A shallow row of short side chains gives a binder little to grip. This site on a BrnT family toxin from Azospirillum is mostly helical and nonpolar, built from alanine, leucine, valine and proline, yet it also includes a glutamate. The chemical problem is to cover the greasy surface closely while accommodating that charge.

Target sequence: MTHRWDPVKAALNLANHGVPFELAEVLFTGPVQEVTDIRRDYGEVRIQAYGRINGRLFQCVYTWRDDGRTRWIISFRKANKREERRYG

Starting binder, a 65-residue minibinder: QILTPRQRRLRRLIKAAKRRVARLAQRVDDANDDGRVTERQKRRALRNLMRAYRRLRRLVLEQLQ

Folding the sequences together gives this model.
Amino acid sequence: MTHRWDPVKAALNLANHGVPFELAEVLFTGPVQEVTDIRRDYGEVRIQAYGRINGRLFQCVYTWRDDGRTRWIISFRKANKREERRYG
Amino acid sequence: QILTPRQRRLRRLIKAAKRRVARLAQRVDDANDDGRVTERQKRRALRNLMRAYRRLRRLVLEQLQ
């Protein structure tokens, strides 16, 4: 399993959310809850993964690439209070 | 919440680094959307962004320790 991303998106995500995409390697070693994002037509299936790193809940949004061998990371942030209640 | 002098300095550096990354990311987007920009200029814009990104990442990881 490989995690990859657009470097410009990773830079913007780090600046906006304070979370480096490299943390996907850690997030997906533990339990995650996944929800398919159906609110928008992205032209691809996007998955919202919720998991904990050091006790803190995060949301990582990705899409599958390379026939399911690669998670292509789109966004990565700390979960908000509503998400903590639902998925925590 | 009381921050140490090191923590306050690190917070200031991260804030400045975030602004720089945002500006350089905008320059990359602008260059990609402008048909008059050469490939060499696009590569330079991306290189500048990636340098700023690596600095911000280092600072953020230091803060998490």

All structures and changes in binding described here are computed predictions, not experimental observations.

The starting binder meets the target with two helices, presenting K18, V21 and A25 from the first and L49, M50, Y53, L56, R57 and V60 from the second. Each variant is made from the current lead, the best design up to that point, and is compared with it.

## Variant 1: L61I

Binder L61, on the second helix, only grazes target P20. The L61I variant will presumably show predicted binding on par with the current lead, so the starting design stays. Isoleucine makes no lasting target contact, which suggests that little is at stake in this exchange at the rim.

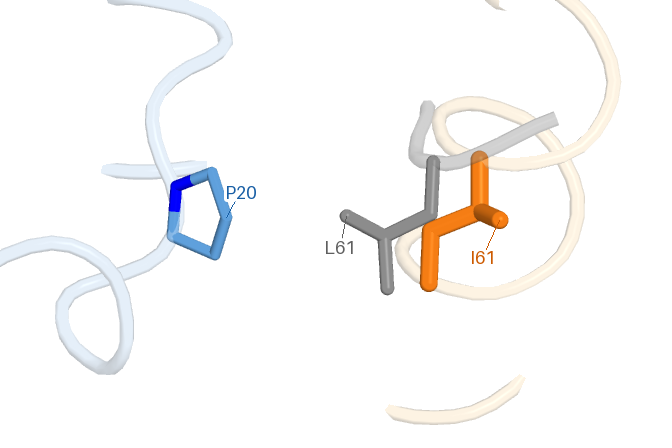
L61I beside target P20, with the old side chain in gray, the new one in orange and the target in blue. Throughout, dashed lines are the polar contacts of just the one model drawn; the description keeps to bonds found in a majority of the models.

## Variant 2: A25M, Y53V, R57I

Binder A25 rests on target L12. Binder Y53 covers target A10, A11 and L14 and hydrogen-bonds to E22, while binder R57 lies against L14, P20 and E22, forming a salt bridge with the last.

Relative to the current lead, these substitutions make the predicted interaction weaker, and they are dropped. No reliable bound structure emerges. Crowding at position 25 and the loss of both polar partners of E22 are plausible causes, but cannot be separated.

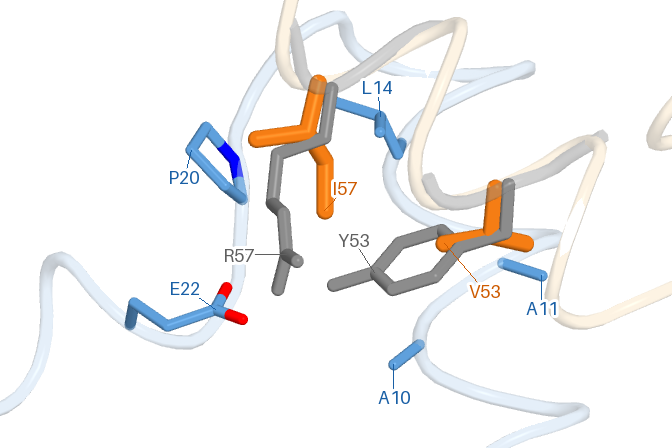
Y53V and R57I laid onto the earlier design's pose, with target A10, A11, L14, P20 and E22.

## Variant 3: A25S

This substitution adds a hydroxyl to the first-helix alanine that touches target L12. With A25S, the binder may well bind less avidly, as modelled, and alanine stays. The pose is uncertain, but a hydroxyl pressed against leucine would probably give up water without gaining a hydrogen bond from that side chain.

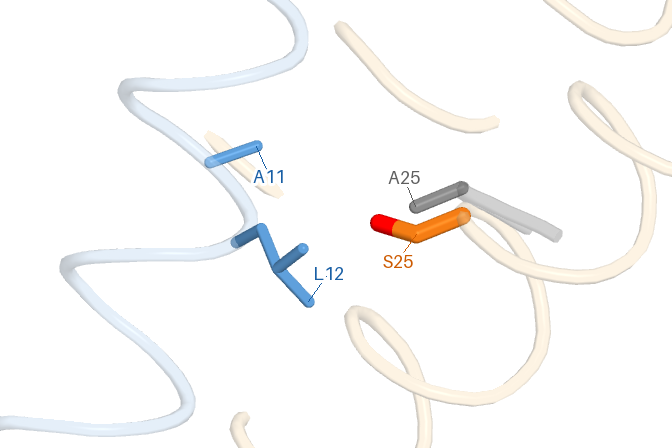
A25S with target A11 and L12.

## Variant 4: Y53F

Phenylalanine keeps the binder ring that lies over target A10, A11 and L14, and lacks the hydroxyl that bonds to E22. The Y53F variant is expected to show far weaker binding than the current lead and is set aside. It cannot be placed on the target with confidence. Since only the hydroxyl differs, its hydrogen bond to the carboxylate appears to be an important anchor.

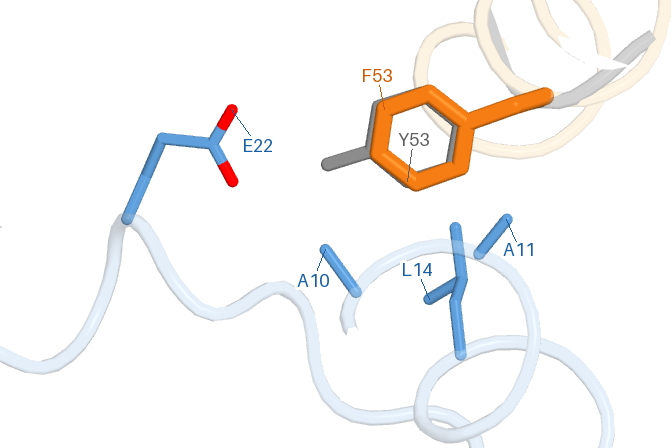
Y53F with target A10, A11, L14 and E22.

## Variant 5: L46M, M50N, Y53W

Along the binder's second helix, L46 brushes target V8, M50 sits against P7, and Y53 spans A10, A11 and L14 to reach E22. Relative to the current lead, the trio makes the computed interaction much weaker and is not kept.

The binding mode is unresolved. Tryptophan probably cannot reproduce the hydrogen-bond geometry of tyrosine, and asparagine is a polar partner for a proline ring, though neither effect is isolated.

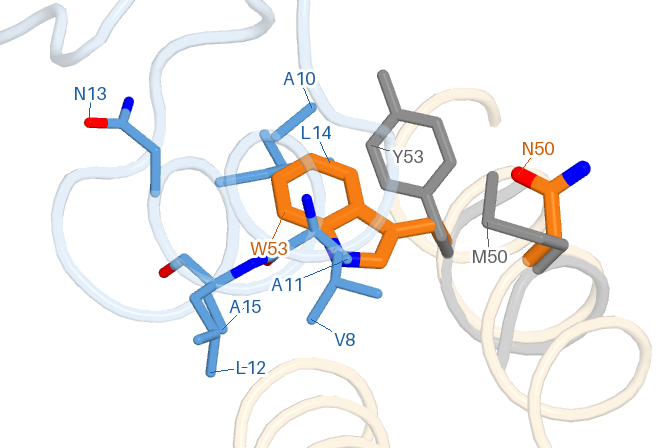
Y53W and M50N laid onto the earlier design's pose, with target V8 and A10 through A15.

## Variant 6: L49A, L56F, V60A

Binder L49 contacts target V8 and A11, binder L56 contacts L14 and A15, and binder V60 meets L14. With these substitutions, the binder is predicted to bind far less avidly, and the lead is unchanged. There is no dependable pose to inspect. The two alanines may leave gaps in the nonpolar face, while the rigid phenylalanine may be too bulky between them.

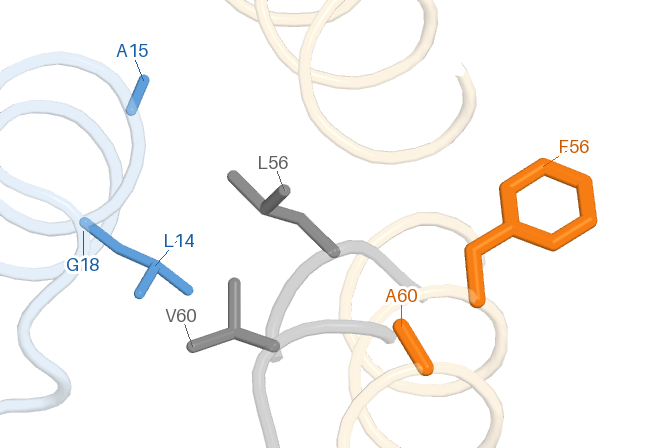
L56F and V60A laid onto the earlier design's pose, with target L14, A15 and G18.

## Variant 7: L64M

Binder L64, near the end of the second helix, has no consistent contact with the target. The L64M variant will presumably show stronger binding than the current lead, according to the prediction, and it becomes the new lead.

M64 packs against target L23. Its longer, unbranched side chain seems to reach a nonpolar surface that leucine misses, extending the edge of the interface.

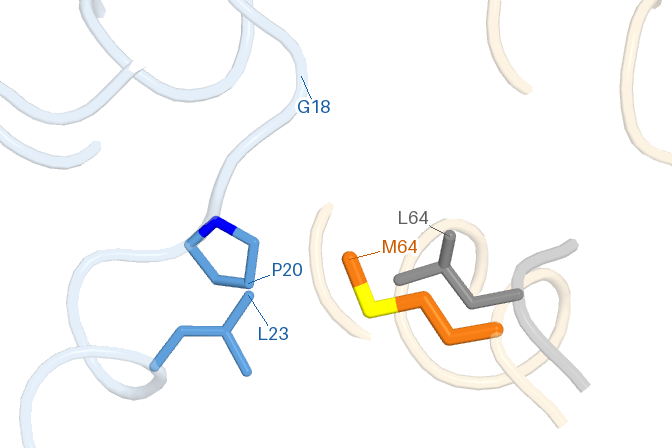
L64M with target G18, P20 and L23.

## Variant 8: Y53D

A short, acidic side chain replaces the binder tyrosine that covers target A10, A11 and L14 and bonds to E22. Relative to the current lead, Y53D makes the modelled interaction far weaker, so tyrosine remains. No convincing complex is obtained. Aspartate likely forfeits the ring's packing while bringing a negative charge toward the target's glutamate.

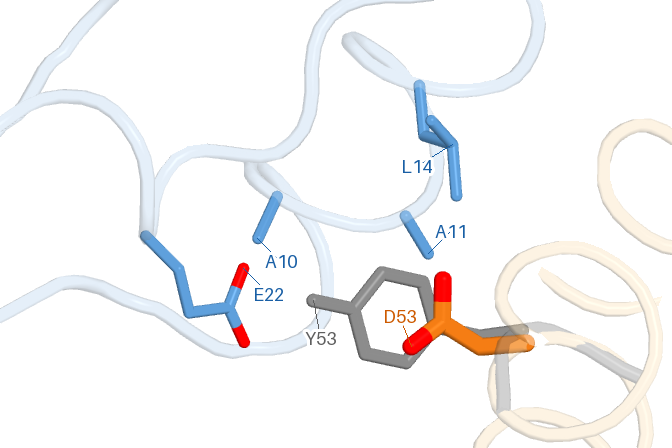
Y53D with target A10, A11, L14 and E22.

## Variant 9: V21F, L46W, R57I

Binder V21 fits against target A11 and A15, L46 skims target V8, and R57 touches target L14 and P20 while pairing with E22. With all three replaced, the binder is expected to bind much less avidly, and the variant is discarded.

Its placement is uncertain. The two large aromatic side chains may hold the helices away from the target. The salt bridge is also removed, but its share of the effect is unknown.

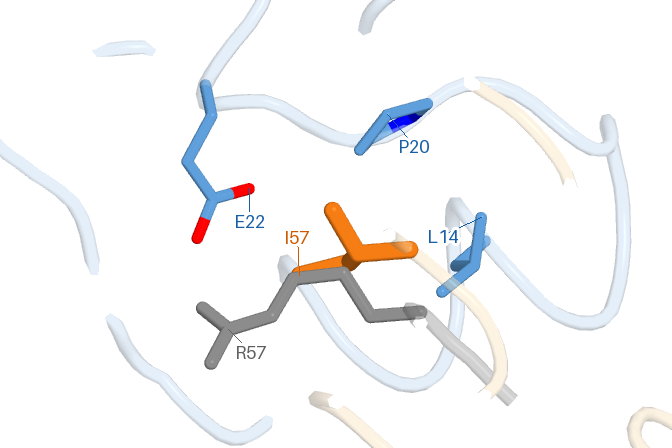
R57I with target L14, P20 and E22.

## Variant 10: L46W, Y53V, L61I

Binder L46 and L61 lightly touch target V8 and P20, respectively, while Y53 engages target A10, A11, L14 and E22. This variant is predicted to show far weaker binding than the current lead and goes no further.

No trustworthy pose results. L61I is about neutral alone, so suspicion falls on the other two. Valine has neither the ring nor the hydroxyl of Y53, which could suffice to explain the loss and leaves the effect of W46 open.

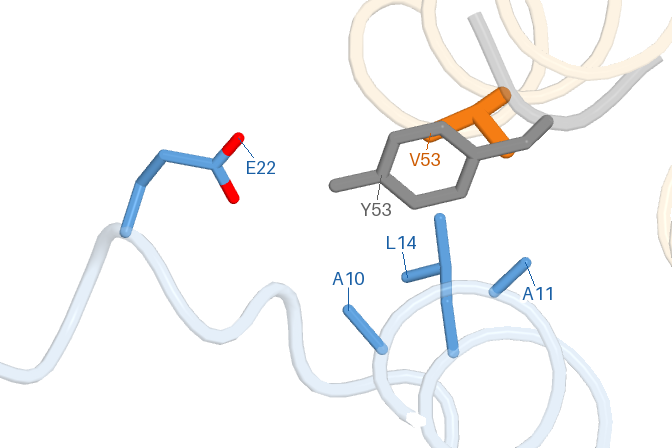
Y53V with target A10, A11, L14 and E22.

## Variant 11: Q1N

Q1 lies in the binder's N-terminal loop and has no persistent target contact. Relative to the current lead, Q1N makes the predicted interaction neither stronger nor weaker, and it is not adopted. Asparagine likewise finds no partner, so shortening this amide side chain apparently leaves the interface alone.

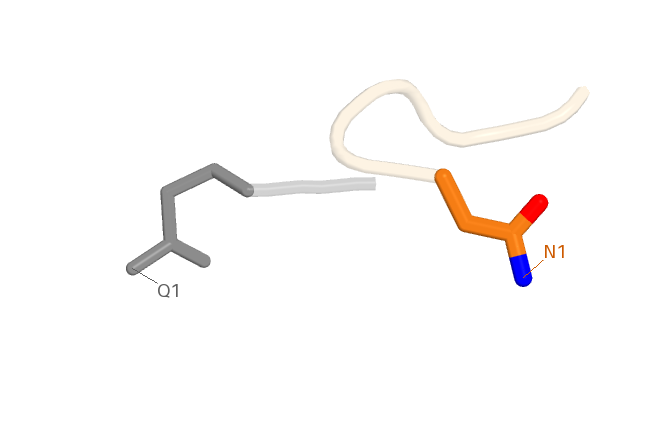
Q1N with the old binder laid onto the new pose and no target residue near enough to draw.

## Variant 12: L46M

Binder L46, which makes only glancing contact with target V8, is now changed by itself. With L46M, the binder may well bind more avidly, as computed, and the substitution joins M64 in the lead.

M46 now packs against V8, probably because its flexible chain can settle closer than branched leucine. This suggests that the loss in variant 5 comes from the substitutions accompanying L46M there.

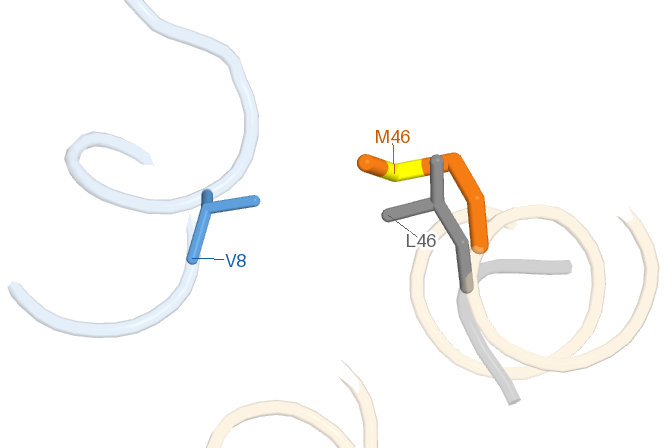
L46M with target V8.

## Variant 13: K18R, D29I, R57E

On the binder's first helix, K18 leans on target A15 and D29 just reaches V8. On the second, R57 contacts target L14 and P20 and forms the salt bridge with E22. The variant is expected to show much weaker binding than the current lead and is rejected.

Several contacts are nevertheless gained. Binder R18 keeps its packing on A15 and hydrogen-bonds to the backbone of target A15 and N16, I29 packs against target V8, and Y53 adds packing on E22. However, binder E57, lying against P20 and E22, puts two negative charges close together, and binder V60 loses contact with L14. The repulsion is the likeliest reason that the gains are outweighed.

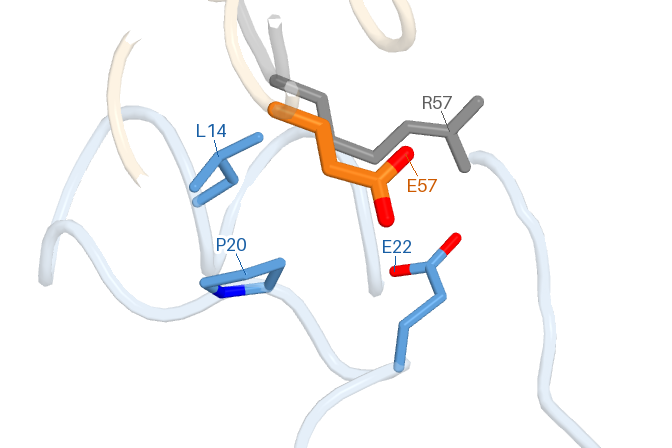
R57E with target L14, P20 and E22.

## Variant 14: R19K, D29I, D33N

All three positions are on the binder's first helix, where D29 grazes target V8 and neither R19 nor D33 has a stable target contact. Relative to the current lead, the combination makes the predicted interaction far stronger, and all three substitutions are carried forward.

I29 packs against V8, while K19 and N33 remain without steady partners. Replacing a carboxylate with a hydrocarbon beside valine is the most direct explanation. Still, no variant isolates D29I, and removing two negative charges could also affect the helix or its longer-range electrostatics.

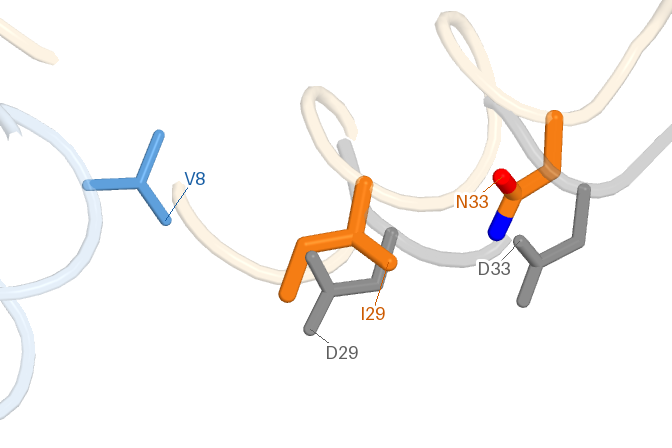
D29I and D33N with target V8.

## Variant 15: K18Y

Binder K18 lies against target A15, and tyrosine puts a rigid ring in place of its flexible, charged chain. With K18Y, the binder is predicted to bind far less avidly, so lysine is retained. Without a reliable pose, contacts cannot explain the result. The ring may fit poorly at this end of the target helix, or the positive charge may matter.

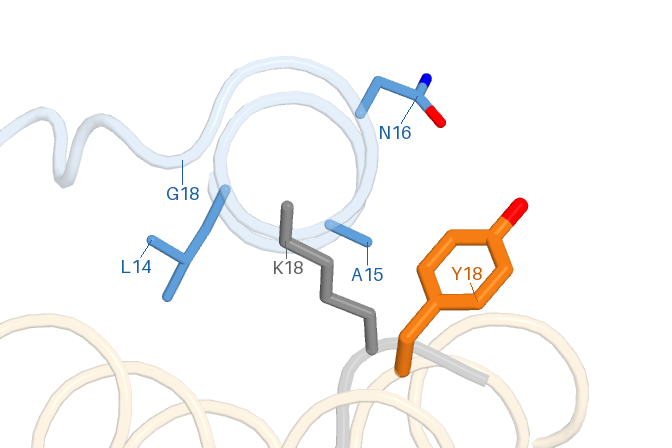
K18Y with target L14, A15, N16 and G18.

## Variant 16: Y53F

In the present lead, binder Y53 packs against target A10, A11, L14 and E22 and still hydrogen-bonds to E22. The Y53F variant will presumably show far weaker computed binding than the current lead, and it is dropped. As in variant 4, the pose becomes uncertain. The packing added elsewhere apparently cannot make up for the missing hydroxyl.

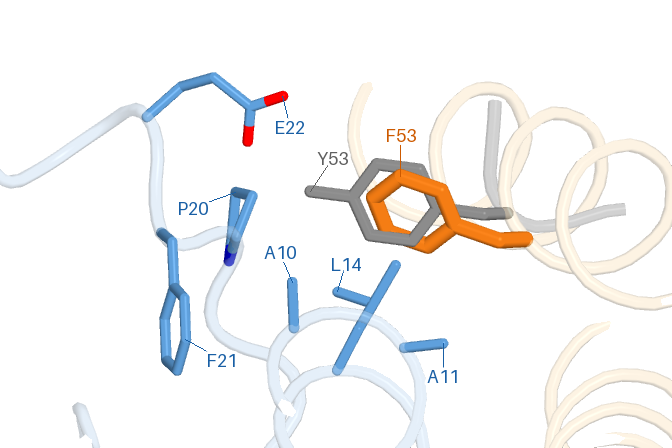
Y53F with target A10, A11, L14, P20, F21 and E22.

## Variant 17: I29A, Y53N, V60E

Binder I29 meets target V8, Y53 bridges target A10, A11, L14 and E22, and V60 rests on target L14. Relative to the current lead, these substitutions make the modelled interaction much weaker, and none is kept.

No clear binding mode remains. Each could contribute: alanine offers V8 less surface, asparagine lacks the reach and ring of tyrosine, and glutamate sets a charge against leucine.

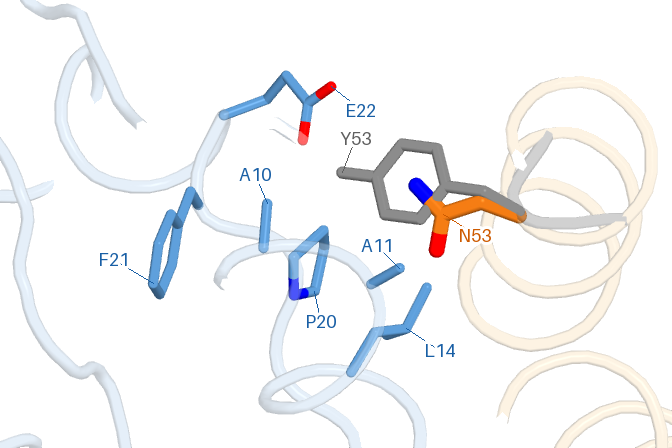
Y53N laid onto the earlier design's pose, with target A10, A11, L14, P20, F21 and E22.

## Variant 18: K18R, R55V, R57L

Binder K18 touches target A15, R55 has no regular target contact, and R57 lies along target P20 and E22, making the salt bridge. With these substitutions, the binder may well bind about as before, by prediction, and the lead stands.

Binder R18 keeps the A15 contact and adds a hydrogen bond to its backbone, while V55 stays out of the interface. L57 preserves the packing on P20 and E22 without a salt bridge. That bridge therefore seems dispensable here, although the new hydrogen bond could be offsetting its loss.

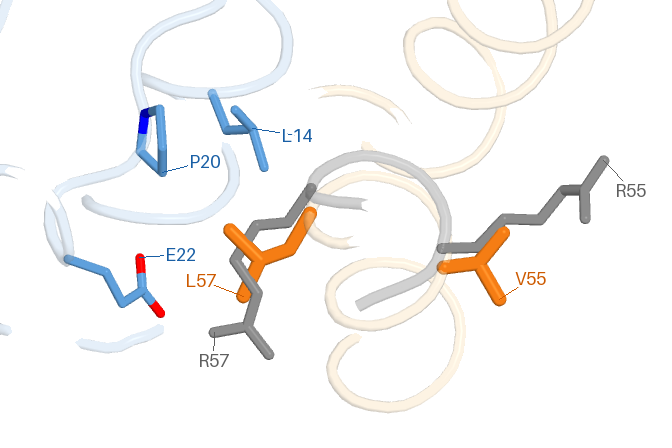
R57L and R55V with target L14, P20 and E22.

## The best design

Variant 14 is the best of the series, carrying R19K, D29I, D33N, L46M and L64M.

Final sequence: QILTPRQRRLRRLIKAAKKRVARLAQRVIDANNDGRVTERQKRRAMRNLMRAYRRLRRLVLEQMQ

Its predicted binding is far stronger than that of the start, and its interface is modelled with confidence. At one end, binder V28 and I29 pack against target V8, and M46 now sits with M50 on target P7. At the other, binder M64 reaches target L23.

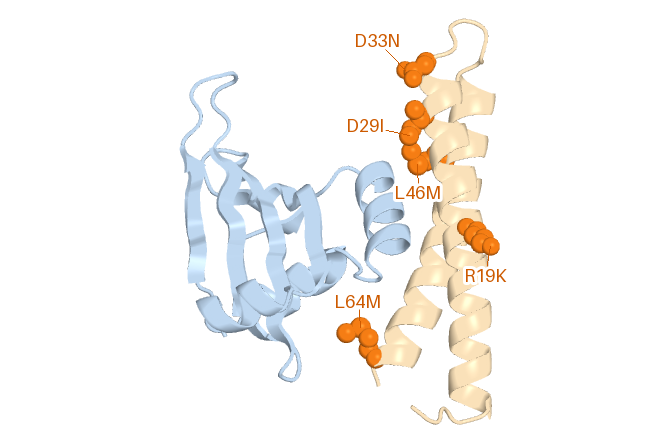
The whole final complex, with the target in pale blue, the binder in pale orange and side chains that differ from the start as orange spheres.

## What this target wants from a binder

The predictions most clearly favor tyrosine at binder position 53, with its ring over target A10, A11 and L14 and its hydroxyl bonded to E22. Every variant that replaces it fares worse, even with phenylalanine.

Around it they favor closely fitting nonpolar side chains: alanine at binder position 25 against target L12, and V21, L49, M50, L56 and V60 along the target helix, though these five are changed only in combinations. At the edges, methionines at 46 and 64 each improve predicted binding, and isoleucine at 29, facing target V8, is part of the largest gain. Position 18 appears to accept lysine or arginine. Position 57 takes arginine or, in at least one combination, leucine, both of which pack against target P20 and E22.

The predictions disfavor serine at 25 and tyrosine at 18. The combined variants also argue, less directly, against a negative charge next to target E22, and against bulky aromatics, cavities or polar groups in the binder's aliphatic face.